Reading an antibody interface through its mutations

The starting design is an antibody Fv, a pair of heavy and light variable domains, set against a secreted protein.

Target sequence: MKYLTRTLCLTLLLSPLAQASSEAAWQQHDKNLQQACLQASGLKAVKVVGKPIMYDDSVDYDALLLEGSYPQKHMKNQLGRELCLYQRQSGKAVVSEADQLRVVK

Starting design: VH: EVKLLESGGGLVKPGGSLKLSCTASGITVEYSIMSWVRQIPEKRLEWVASIFPNGDILYPDSVAGRFTISRDNVRNILYLQMSSLRSEDTALYYCARDVDLRYWGQGTLVTVSS VL: DIVMTQAAFSNPVTLGTSASISCRSTKSLVDDDGRTLLYWYLQKPGQSPQLLIYQLSKQASGVPNRFSSSGSGTDFTLRISRVEAEDVGVYYCAQNYESPMTFGGGTKLEIK

Computed backbone of the complex, before any changes:
Amino acid sequence: MKYLTRTLCLTLLLSPLAQASSEAAWQQHDKNLQQACLQASGLKAVKVVGKPIMYDDSVDYDALLLEGSYPQKHMKNQLGRELCLYQRQSGKAVVSEADQLRVVK
Amino acid sequence: EVKLLESGGGLVKPGGSLKLSCTASGITVEYSIMSWVRQIPEKRLEWVASIFPNGDILYPDSVAGRFTISRDNVRNILYLQMSSLRSEDTALYYCARDVDLRYWGQGTLVTVSS
Amino acid sequence: DIVMTQAAFSNPVTLGTSASISCRSTKSLVDDDGRTLLYWYLQKPGQSPQLLIYQLSKQASGVPNRFSSSGSGTDFTLRISRVEAEDVGVYYCAQNYESPMTFGGGTKLEIK
Repeated sequence: MKYLTRTLCLTLLLSPLAQASSEAAWQQHDKNLQQACLQASGLKAVKVVGKPIMYDDSVDYDALLLEGSYPQKHMKNQLGRELCLYQRQSGKAVVSEADQLRVVK
Repeated sequence: EVKLLESGGGLVKPGGSLKLSCTASGITVEYSIMSWVRQIPEKRLEWVASIFPNGDILYPDSVAGRFTISRDNVRNILYLQMSSLRSEDTALYYCARDVDLRYWGQGTLVTVSS
Repeated sequence: DIVMTQAAFSNPVTLGTSASISCRSTKSLVDDDGRTLLYWYLQKPGQSPQLLIYQLSKQASGVPNRFSSSGSGTDFTLRISRVEAEDVGVYYCAQNYESPMTFGGGTKLEIK
């Protein structure tokens, strides 16, 4: 009786904790993705545009579009775009110029 | 894989002309900031031209009026037309992509000598 | 034009120890957003330059963490911890704060 009640409480505690851990892990992943991409960006006043495109684990990359201004003085604050690739396994992001990419309404 | 391959270098006399080509794959020249950078062996690198996706062009004073950067967006080729060549233009000429020169070709040697 | 200055040679280093390469600019490279538009390139023997560090301290793709860079608006240092044989080459600093983009004269890393 007491053992079954203790086992049920422990099982219930572990089950809600495991689900909360999974949700917290996904929230942390989204934060890490955005932070890594914004940190890797070469643009000033940079912002995320749209939602991430996530590839499966065999590719191990997420893609995120960034938009901001070129900081080089001779660029006269021209609008720039970067495609960020975030590698989930390493937590590293790389960016490439992507001025041809844009969000279409 | 990004590949940039320069060609068209050679020996030319002072006052002469030469047109360099950069064949690109893995990137689209039309949508890229493309540059030419030159290097005298074991000496400093010197930026010599950039062309932007919108068609804007920049040159340093050292080559302004003598060099013309251009592109063929259908063939995905970047060009550098050099005229009124001087001995100080002797260098290895690289094509590069990105505002911060992330990708470089192998270079093509231009020798300006009598 | 902004002049970038480097010594032609580093002090020779023993494999596995750290090396430092200095660079100086004649003008502050800090933009109005607080970014420092300083760059480091490595040219290995017989190869084209490759980007190592962009905007003072950001590592380019594929660059090991043992490469780091710091500095003020005019004085900059590239640090290589645990130098490896593959690190041999000439290191160039550059500015892209304003046109024309300009490069230092390069510093050759030597191994004892």

Every structure and binding outcome here is computed, and none has been tested by experiment. Binder residues carry H: or L: for the heavy or light chain, while target residues have no prefix. Numbering runs sequentially along each chain rather than following an antibody scheme.

The light chain lies along the target's Q39 to K44 stretch and reaches P71 to H74, K92 and V94. The heavy chain meets Y70, Q72, H74 and M75, along with S96, E97 and Q100. Each trial mutates the parent, the best design so far, and its mutations carry forward only if it becomes the new parent.

Trial 1. Q: The mutation is Q to Y at position L:55, in CDR-L2, where glutamine rests against G42 and hydrogen-bonds to its backbone. Is predicted binding better, worse or the same as the parent's? A: Far worse. The model cannot place the binder with confidence. A rigid aromatic ring may fit poorly where a slim amide meets the target's backbone.

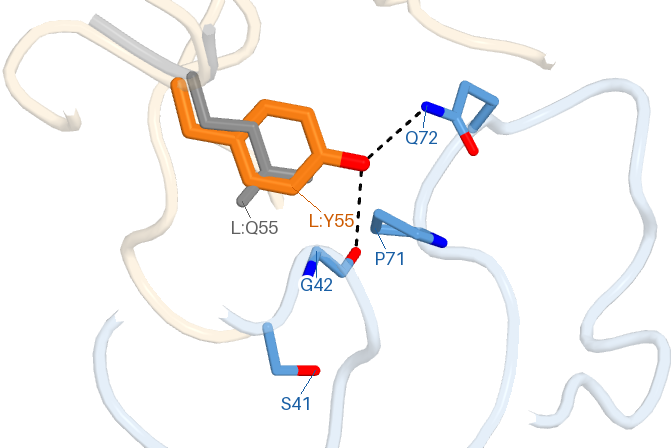
Q to Y at L:55 near S41, G42, P71 and Q72, with the old side chain gray, the new one orange and target residues blue. Throughout, dashed lines are the polar contacts of just the one model drawn; the discussion ignores those that don't recur across predictions.

Trial 2. Q: The mutations are I to K at H:33, R to L at H:102 and K to T at L:58. H:I33 lies against Y70 and E97, H:R102 grazes V95, and L:K58 hydrogen-bonds to the backbone of Q39 and S41. Where does predicted binding stand? A: About level with the parent. All three positions lose contact, while H:V99 picks up M75. The lost contacts may be individually modest, or offset by that gain.

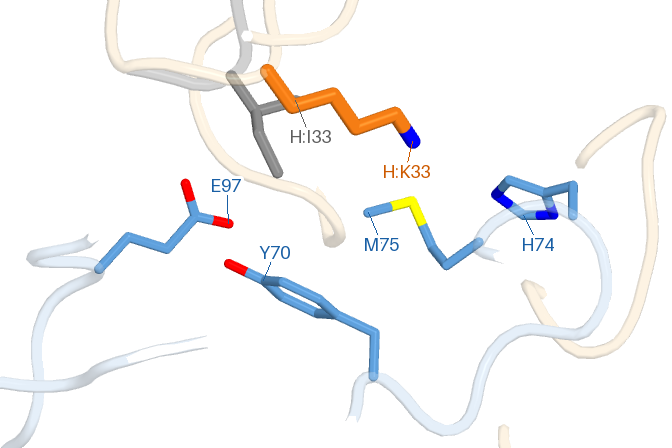
I to K at H:33, with Y70, H74, M75 and E97.

Trial 3. Q: The mutation is D to M at L:31, where the CDR-L1 aspartate only brushes K44 and P71. Is the variant predicted to be a stronger binder or a weaker one? A: Neither; it is roughly equivalent. Methionine just reaches P71 and K73, and L:D33 leaves K44. This position seems too peripheral for its charge to matter much.

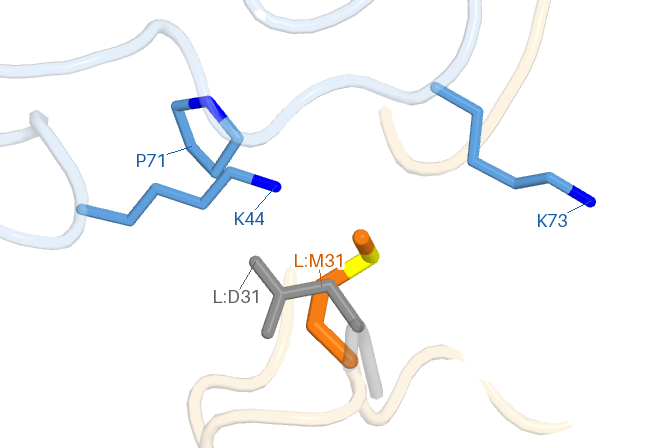
D to M at L:31, with K44, P71 and K73.

Trial 4. Q: The mutations are V to A at H:99, R to D at H:102 and R to Y at L:35. H:V99 touches Y70 and Q72 and makes a backbone hydrogen bond to E97. H:R102 grazes V95, while L:R35 bonds to the S41 and L43 backbone and rests on K44 and P71. Is predicted recognition compromised? A: Yes, severely. No reliable complex emerges. Removing two positive charges could matter, but the effects of the three mutations cannot be separated.

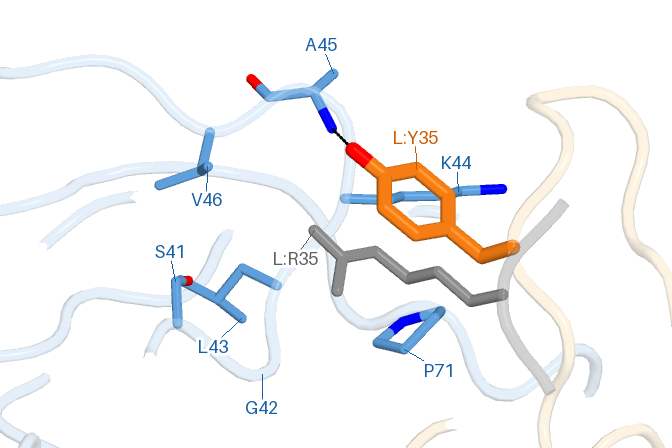
R to Y at L:35, beside S41 to V46 and P71.

Trial 5. Q: The mutations are S to N at H:32, R to H at L:35 and S to Y at L:61. H:S32 barely meets E97, L:R35 holds the S41 to K44 loop and P71, and L:S61 touches V94. Does the variant gain or lose predicted affinity? A: Neither; it is roughly conserved. H:N32 has no lasting contact, L:H35 keeps only K44, and L:Y61 stays on V94. The arginine's backbone bonds appear dispensable in this combination.

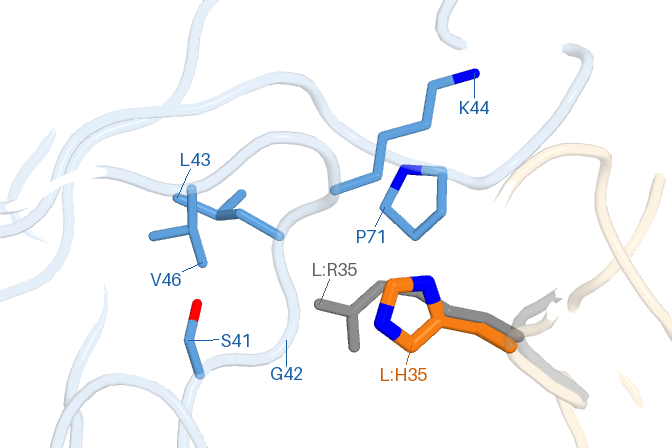
R to H at L:35, beside S41 to K44 and P71.

Trial 6. Q: The mutations are D to S at H:98, D to Y at H:100 and L to F at L:37. H:D98 sits against the like-charged E97, H:D100 hydrogen-bonds to Q72, and L:L37 covers P71 and Q72. Should we expect worse binding? A: No, about the same. H:S98 disengages, H:Y100 bonds to E82 and touches E97, and L:F37 keeps leucine's partners. Relief from repulsion may be offset by losses nearby, including the bond from H:R97 to S96.

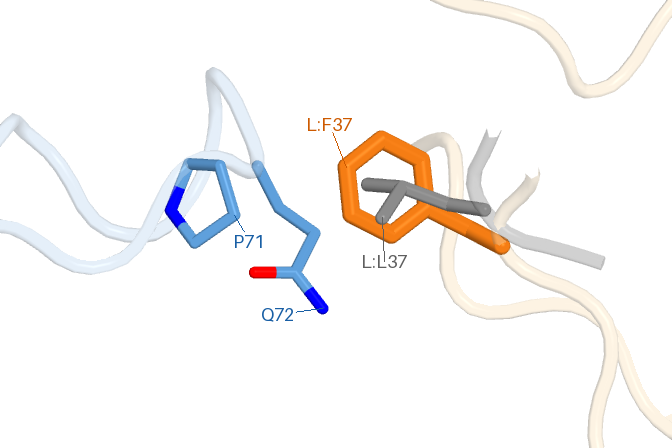
L to F at L:37, with P71 and Q72.

Trial 7. Q: The mutations are N to A at H:54, V to Y at H:99 and S to M at L:61. H:N54 skims Q78, H:V99 meets Y70, Q72 and E97 from CDR-H3, and L:S61 touches V94. Is predicted binding better, worse or the same? A: Worse. H:A54 and L:M61 keep their partners. H:Y99 reaches G42, L43, Y70 and E82, but gives up Q72 and the backbone bond to E97. Its bulk may displace the loop, so a longer reach need not mean a better fit.

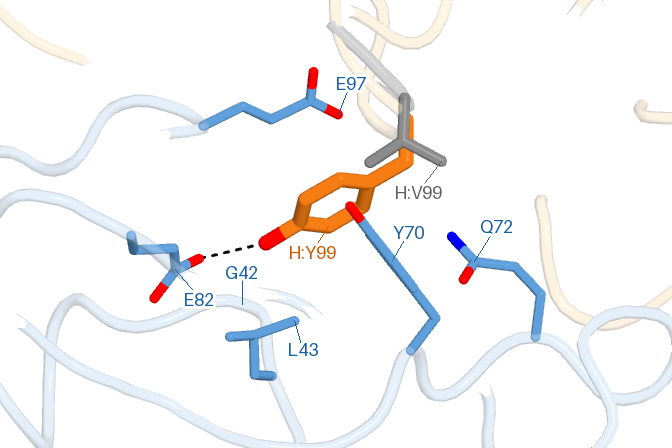
V to Y at H:99, with G42, L43, Y70, Q72, E82 and E97.

Trial 8. Q: The mutations are D to Y at H:56, D to N at H:100 and D to W at L:32. H:D56 has no regular partner, H:D100 bonds to Q72, and L:D32 forms a salt bridge with K44. Where does predicted binding stand? A: Far behind the parent. The binder's placement becomes uncertain. Replacing the salt bridge with bulky tryptophan is one possible cause, but three acids disappear together.

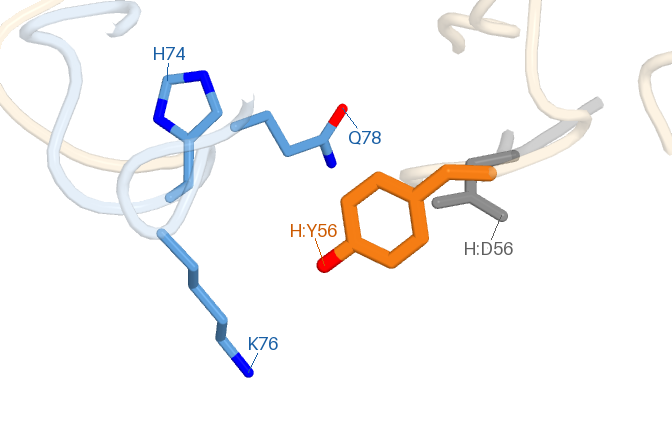
D to Y at H:56, with H74, K76 and Q78.

Trial 9. Q: The mutations are V to Y at H:99, D to Y at L:33 and N to Y at L:96. The old residues touch Y70, Q72 and E97 from H:99, K44 from L:33, and Q72 from L:96. Is this a stronger or weaker binder in the prediction? A: A much weaker one, with no dependable binding arrangement. Two of the new rings replace compact neighbors of Q72, so crowding is plausible.

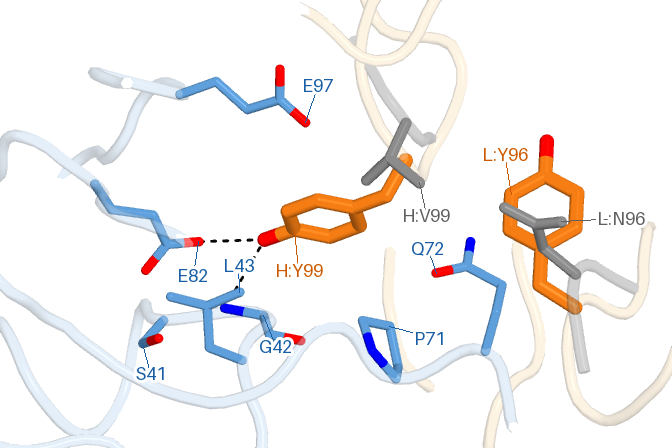
V to Y at H:99 and N to Y at L:96, near S41 to L43, P71, Q72, E82 and E97.

Trial 10. Q: The mutation is P to K at H:53, where the CDR-H2 proline scarcely reaches D99. Is predicted recognition compromised? A: No, it improves, and this variant becomes the parent. Lysine lies against D99, forms a salt bridge with it and hydrogen-bonds to Y70, although H:I33 loses E97. Its long, positively tipped side chain probably engages polar groups that proline cannot. Made alone, this mutation earns the credit.

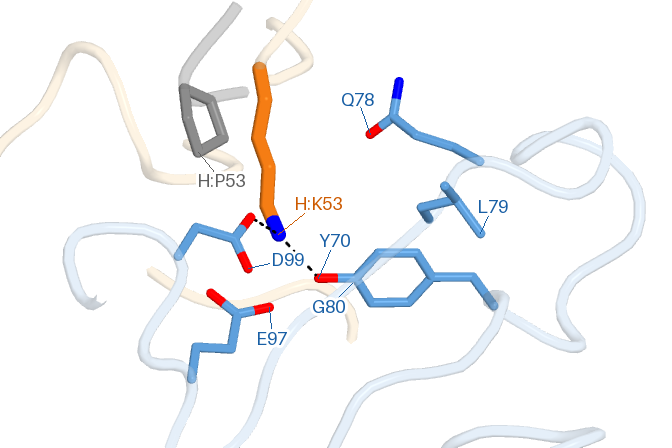
P to K at H:53, with Y70, Q78 to G80, E97 and D99.

Trial 11. Q: The mutation is Y to E at L:39, where the CDR-L1 tyrosine lightly touches Q72. Does the variant gain or lose predicted affinity? A: Neither, to any clear extent. Glutamate finds no stable partner, while H:N54 settles against Q78. The tyrosine's glancing contact seems to contribute little in this parent.

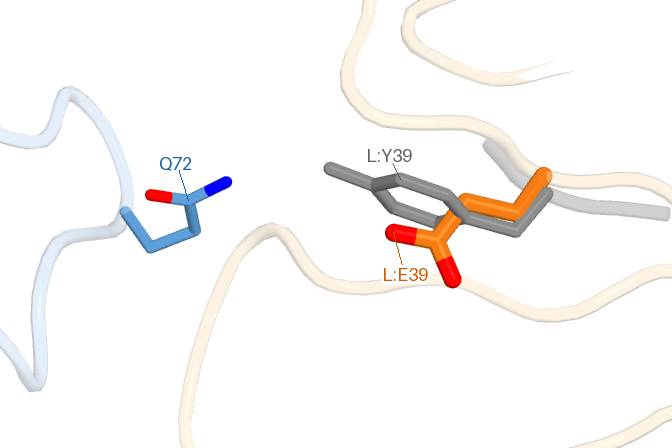
Y to E at L:39, with Q72.

Trial 12. Q: The mutations are F to Y at H:52, K to R at H:53 and V to A at H:99. H:F52 rests on M75, H:K53 bonds to Y70 and D99, and H:V99 touches Y70 and Q72. Should we expect worse binding? A: Yes, worse than the parent. H:Y52 adds a hydrogen bond to H74, and H:A99 trades Q72 for a backbone bond to E97. H:R53 still touches D99 but loses both of lysine's bonds and approaches the positive R81. That is a likely cost, suggesting that charge alone is insufficient here.

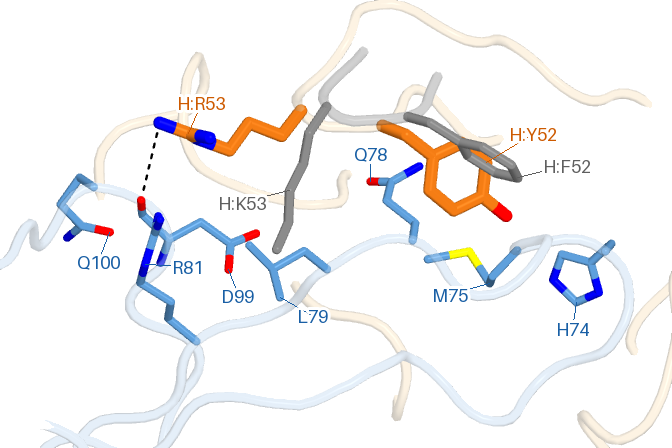
K to R at H:53 and F to Y at H:52, with H74, M75, Q78, R81 and D99.

Trial 13. Q: The mutations are Y to L at H:31, L to F at L:37 and N to D at L:96. H:Y31 touches Q100, L:L37 covers P71 and Q72, and L:N96 touches Q72 and now bonds to H74. Is predicted binding better, worse or the same? A: Better, and all three enter the new parent. H:L31 reaches D99 as well as Q100, L:F37 keeps the same partners, and L:D96 hydrogen-bonds to both Q72 and H74. A short carboxylate in CDR-L3 may suit these two donors, though its contribution is not isolated.

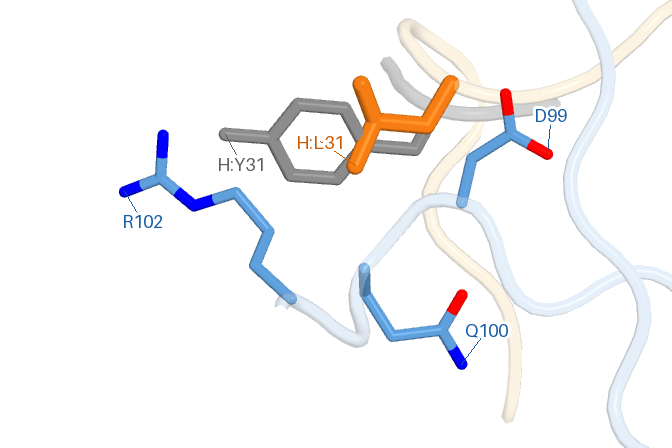
Y to L at H:31, with the target's D99, Q100 and R102.

Trial 14. Q: The mutations are L to V at H:31, D to S at H:56 and D to E at L:96. H:L31 touches D99 and Q100, H:D56 lacks a steady partner, and L:D96 bridges Q72 and H74. Where does predicted binding stand? A: Behind the parent. H:V31 loses Q100, H:S56 stays unengaged, and L:E96 touches both partners but bonds only to Q72. Length may matter at both contact sites, with valine too short and glutamate too long.

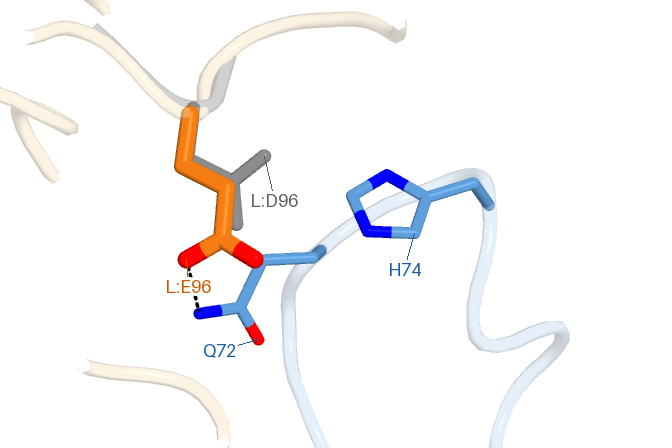
D to E at L:96, with Q72 and H74.

Trial 15. Q: The mutations are I to P at H:27, L to K at H:31 and V to A at H:99. H:I27 makes no lasting contact, H:L31 meets D99 and Q100, and H:V99 now rests on Y70 and M75. Is the predicted binder stronger or weaker? A: Stronger, so it becomes the parent. H:P27 reaches Q100, and H:K31 keeps leucine's partners while bringing positive charge toward D99. H:A99 retains its packing and adds a backbone bond to E97. Elsewhere, H:R102 bonds to V95's backbone and H:R97 loses a salt bridge to E97. Alanine may let the loop sit closer, but it also appears in trials 4 and 12, so its value may depend on the accompanying mutations.

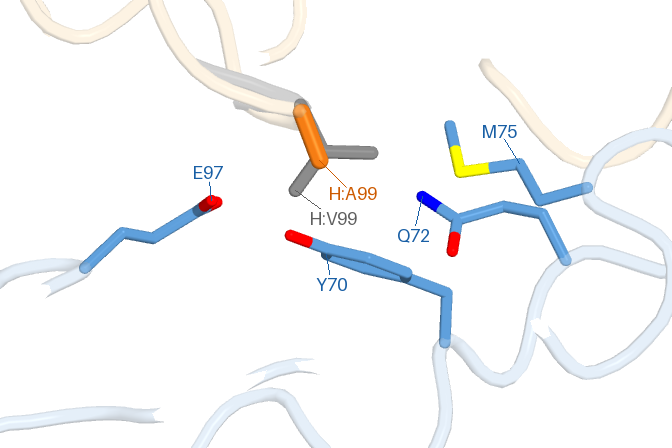
V to A at H:99, with Y70, Q72, M75 and E97.

Trial 16. Q: The mutations are K to T at H:53, A to V at H:99 and D to N at L:96. H:K53 now bonds to Y70, Q78, L79 and D99. H:A99 meets Y70, M75 and E97, and L:D96 bridges Q72 and H74. Is predicted recognition compromised? A: Yes, badly. H:T53 bonds to Q78 and touches D99 without a salt bridge, H:V99 keeps only Y70, and L:N96 merely brushes its partners. Weakening three attachment points together probably explains the size of the loss.

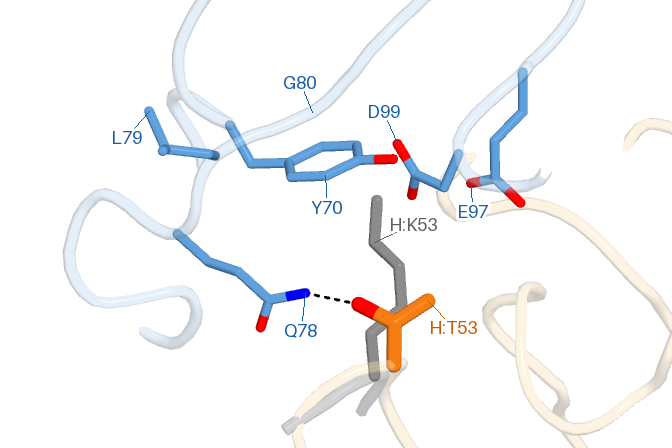
K to T at H:53, with Y70, Q78 to G80, E97 and D99.

Trial 17. Q: The mutations are R to L at H:102, Y to S at L:54 and D to R at L:96. H:R102 bonds to V95's backbone, the framework residue L:Y54 to A40's backbone, and L:D96 to Q72 and H74. Does the variant gain or lose predicted affinity? A: It loses a great deal. All these hydrogen bonds vanish: H:L102 grazes S96, L:S54 falls out of contact, and L:R96 skims Q72, H74 and M75. A long positive side chain seems a poor substitute for a short hydrogen-bond acceptor, though the other mutations may share the blame.

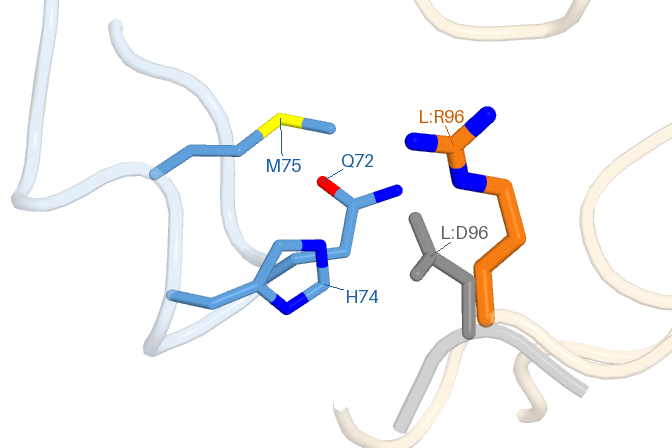
D to R at L:96, with Q72, H74 and M75.

Trial 18. Q: The mutations are K to Y at H:53, R to N at H:97 and D to Y at H:98. H:K53 links Y70, Q78, L79 and D99, H:R97 now only brushes S96 and E97, and H:D98 sits against E97. Should we expect worse binding? A: Yes, far worse. H:Y53 barely reaches Q78, and H:N97 disengages. H:Y98 removes a like-charge pairing and bonds to E97's backbone, but this apparently cannot repay the loss of lysine's network.

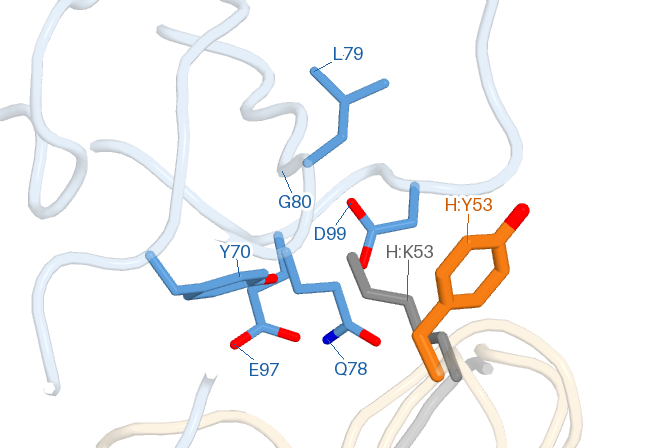
K to Y at H:53, with Y70, Q78 to G80, E97 and D99.

The best design overall comes from trial 15. It differs from the start by H:P27, H:K31, H:K53, H:A99, L:F37 and L:D96, and is predicted to bind far better, with a confidently modeled interface.

Final design: VH: EVKLLESGGGLVKPGGSLKLSCTASGPTVEKSIMSWVRQIPEKRLEWVASIFKNGDILYPDSVAGRFTISRDNVRNILYLQMSSLRSEDTALYYCARDADLRYWGQGTLVTVSS VL: DIVMTQAAFSNPVTLGTSASISCRSTKSLVDDDGRTFLYWYLQKPGQSPQLLIYQLSKQASGVPNRFSSSGSGTDFTLRISRVEAEDVGVYYCAQDYESPMTFGGGTKLEIK

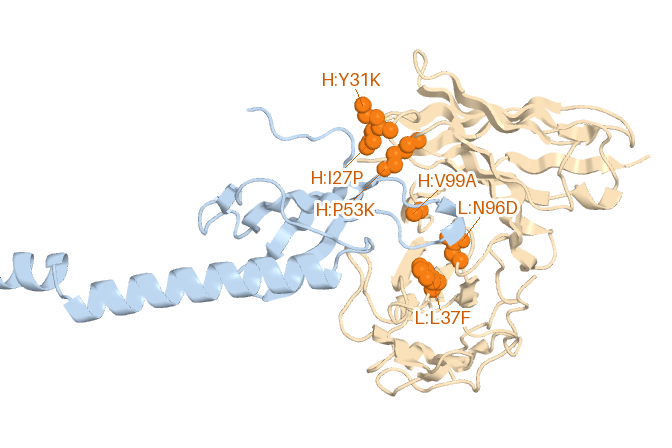
The final complex, with the target pale blue, the binder pale orange and side chains that differ from the start as orange spheres.

What does this target want from a binder? The predictions most clearly favor lysine at H:53, long and positive, linking D99 with Y70. They also favor keeping a slim amide at L:55 against the backbone of G42. Evidence from combined mutations supports a short acid at L:96 between Q72 and H74, a small residue at H:99 against Y70 and M75, and leucine or lysine at H:31 reaching D99 and Q100. Proline at H:27 and phenylalanine at L:37 accompany predicted gains, with their own contributions unresolved.

The predictions disfavor tyrosine at L:55 and, less directly, at H:99 and L:96. They also caution against apparently conservative swaps, since arginine at H:53 and glutamate at L:96 keep the charge yet lose bonds. Across this interface, they favor side chains whose length and shape bring a polar group to its partner.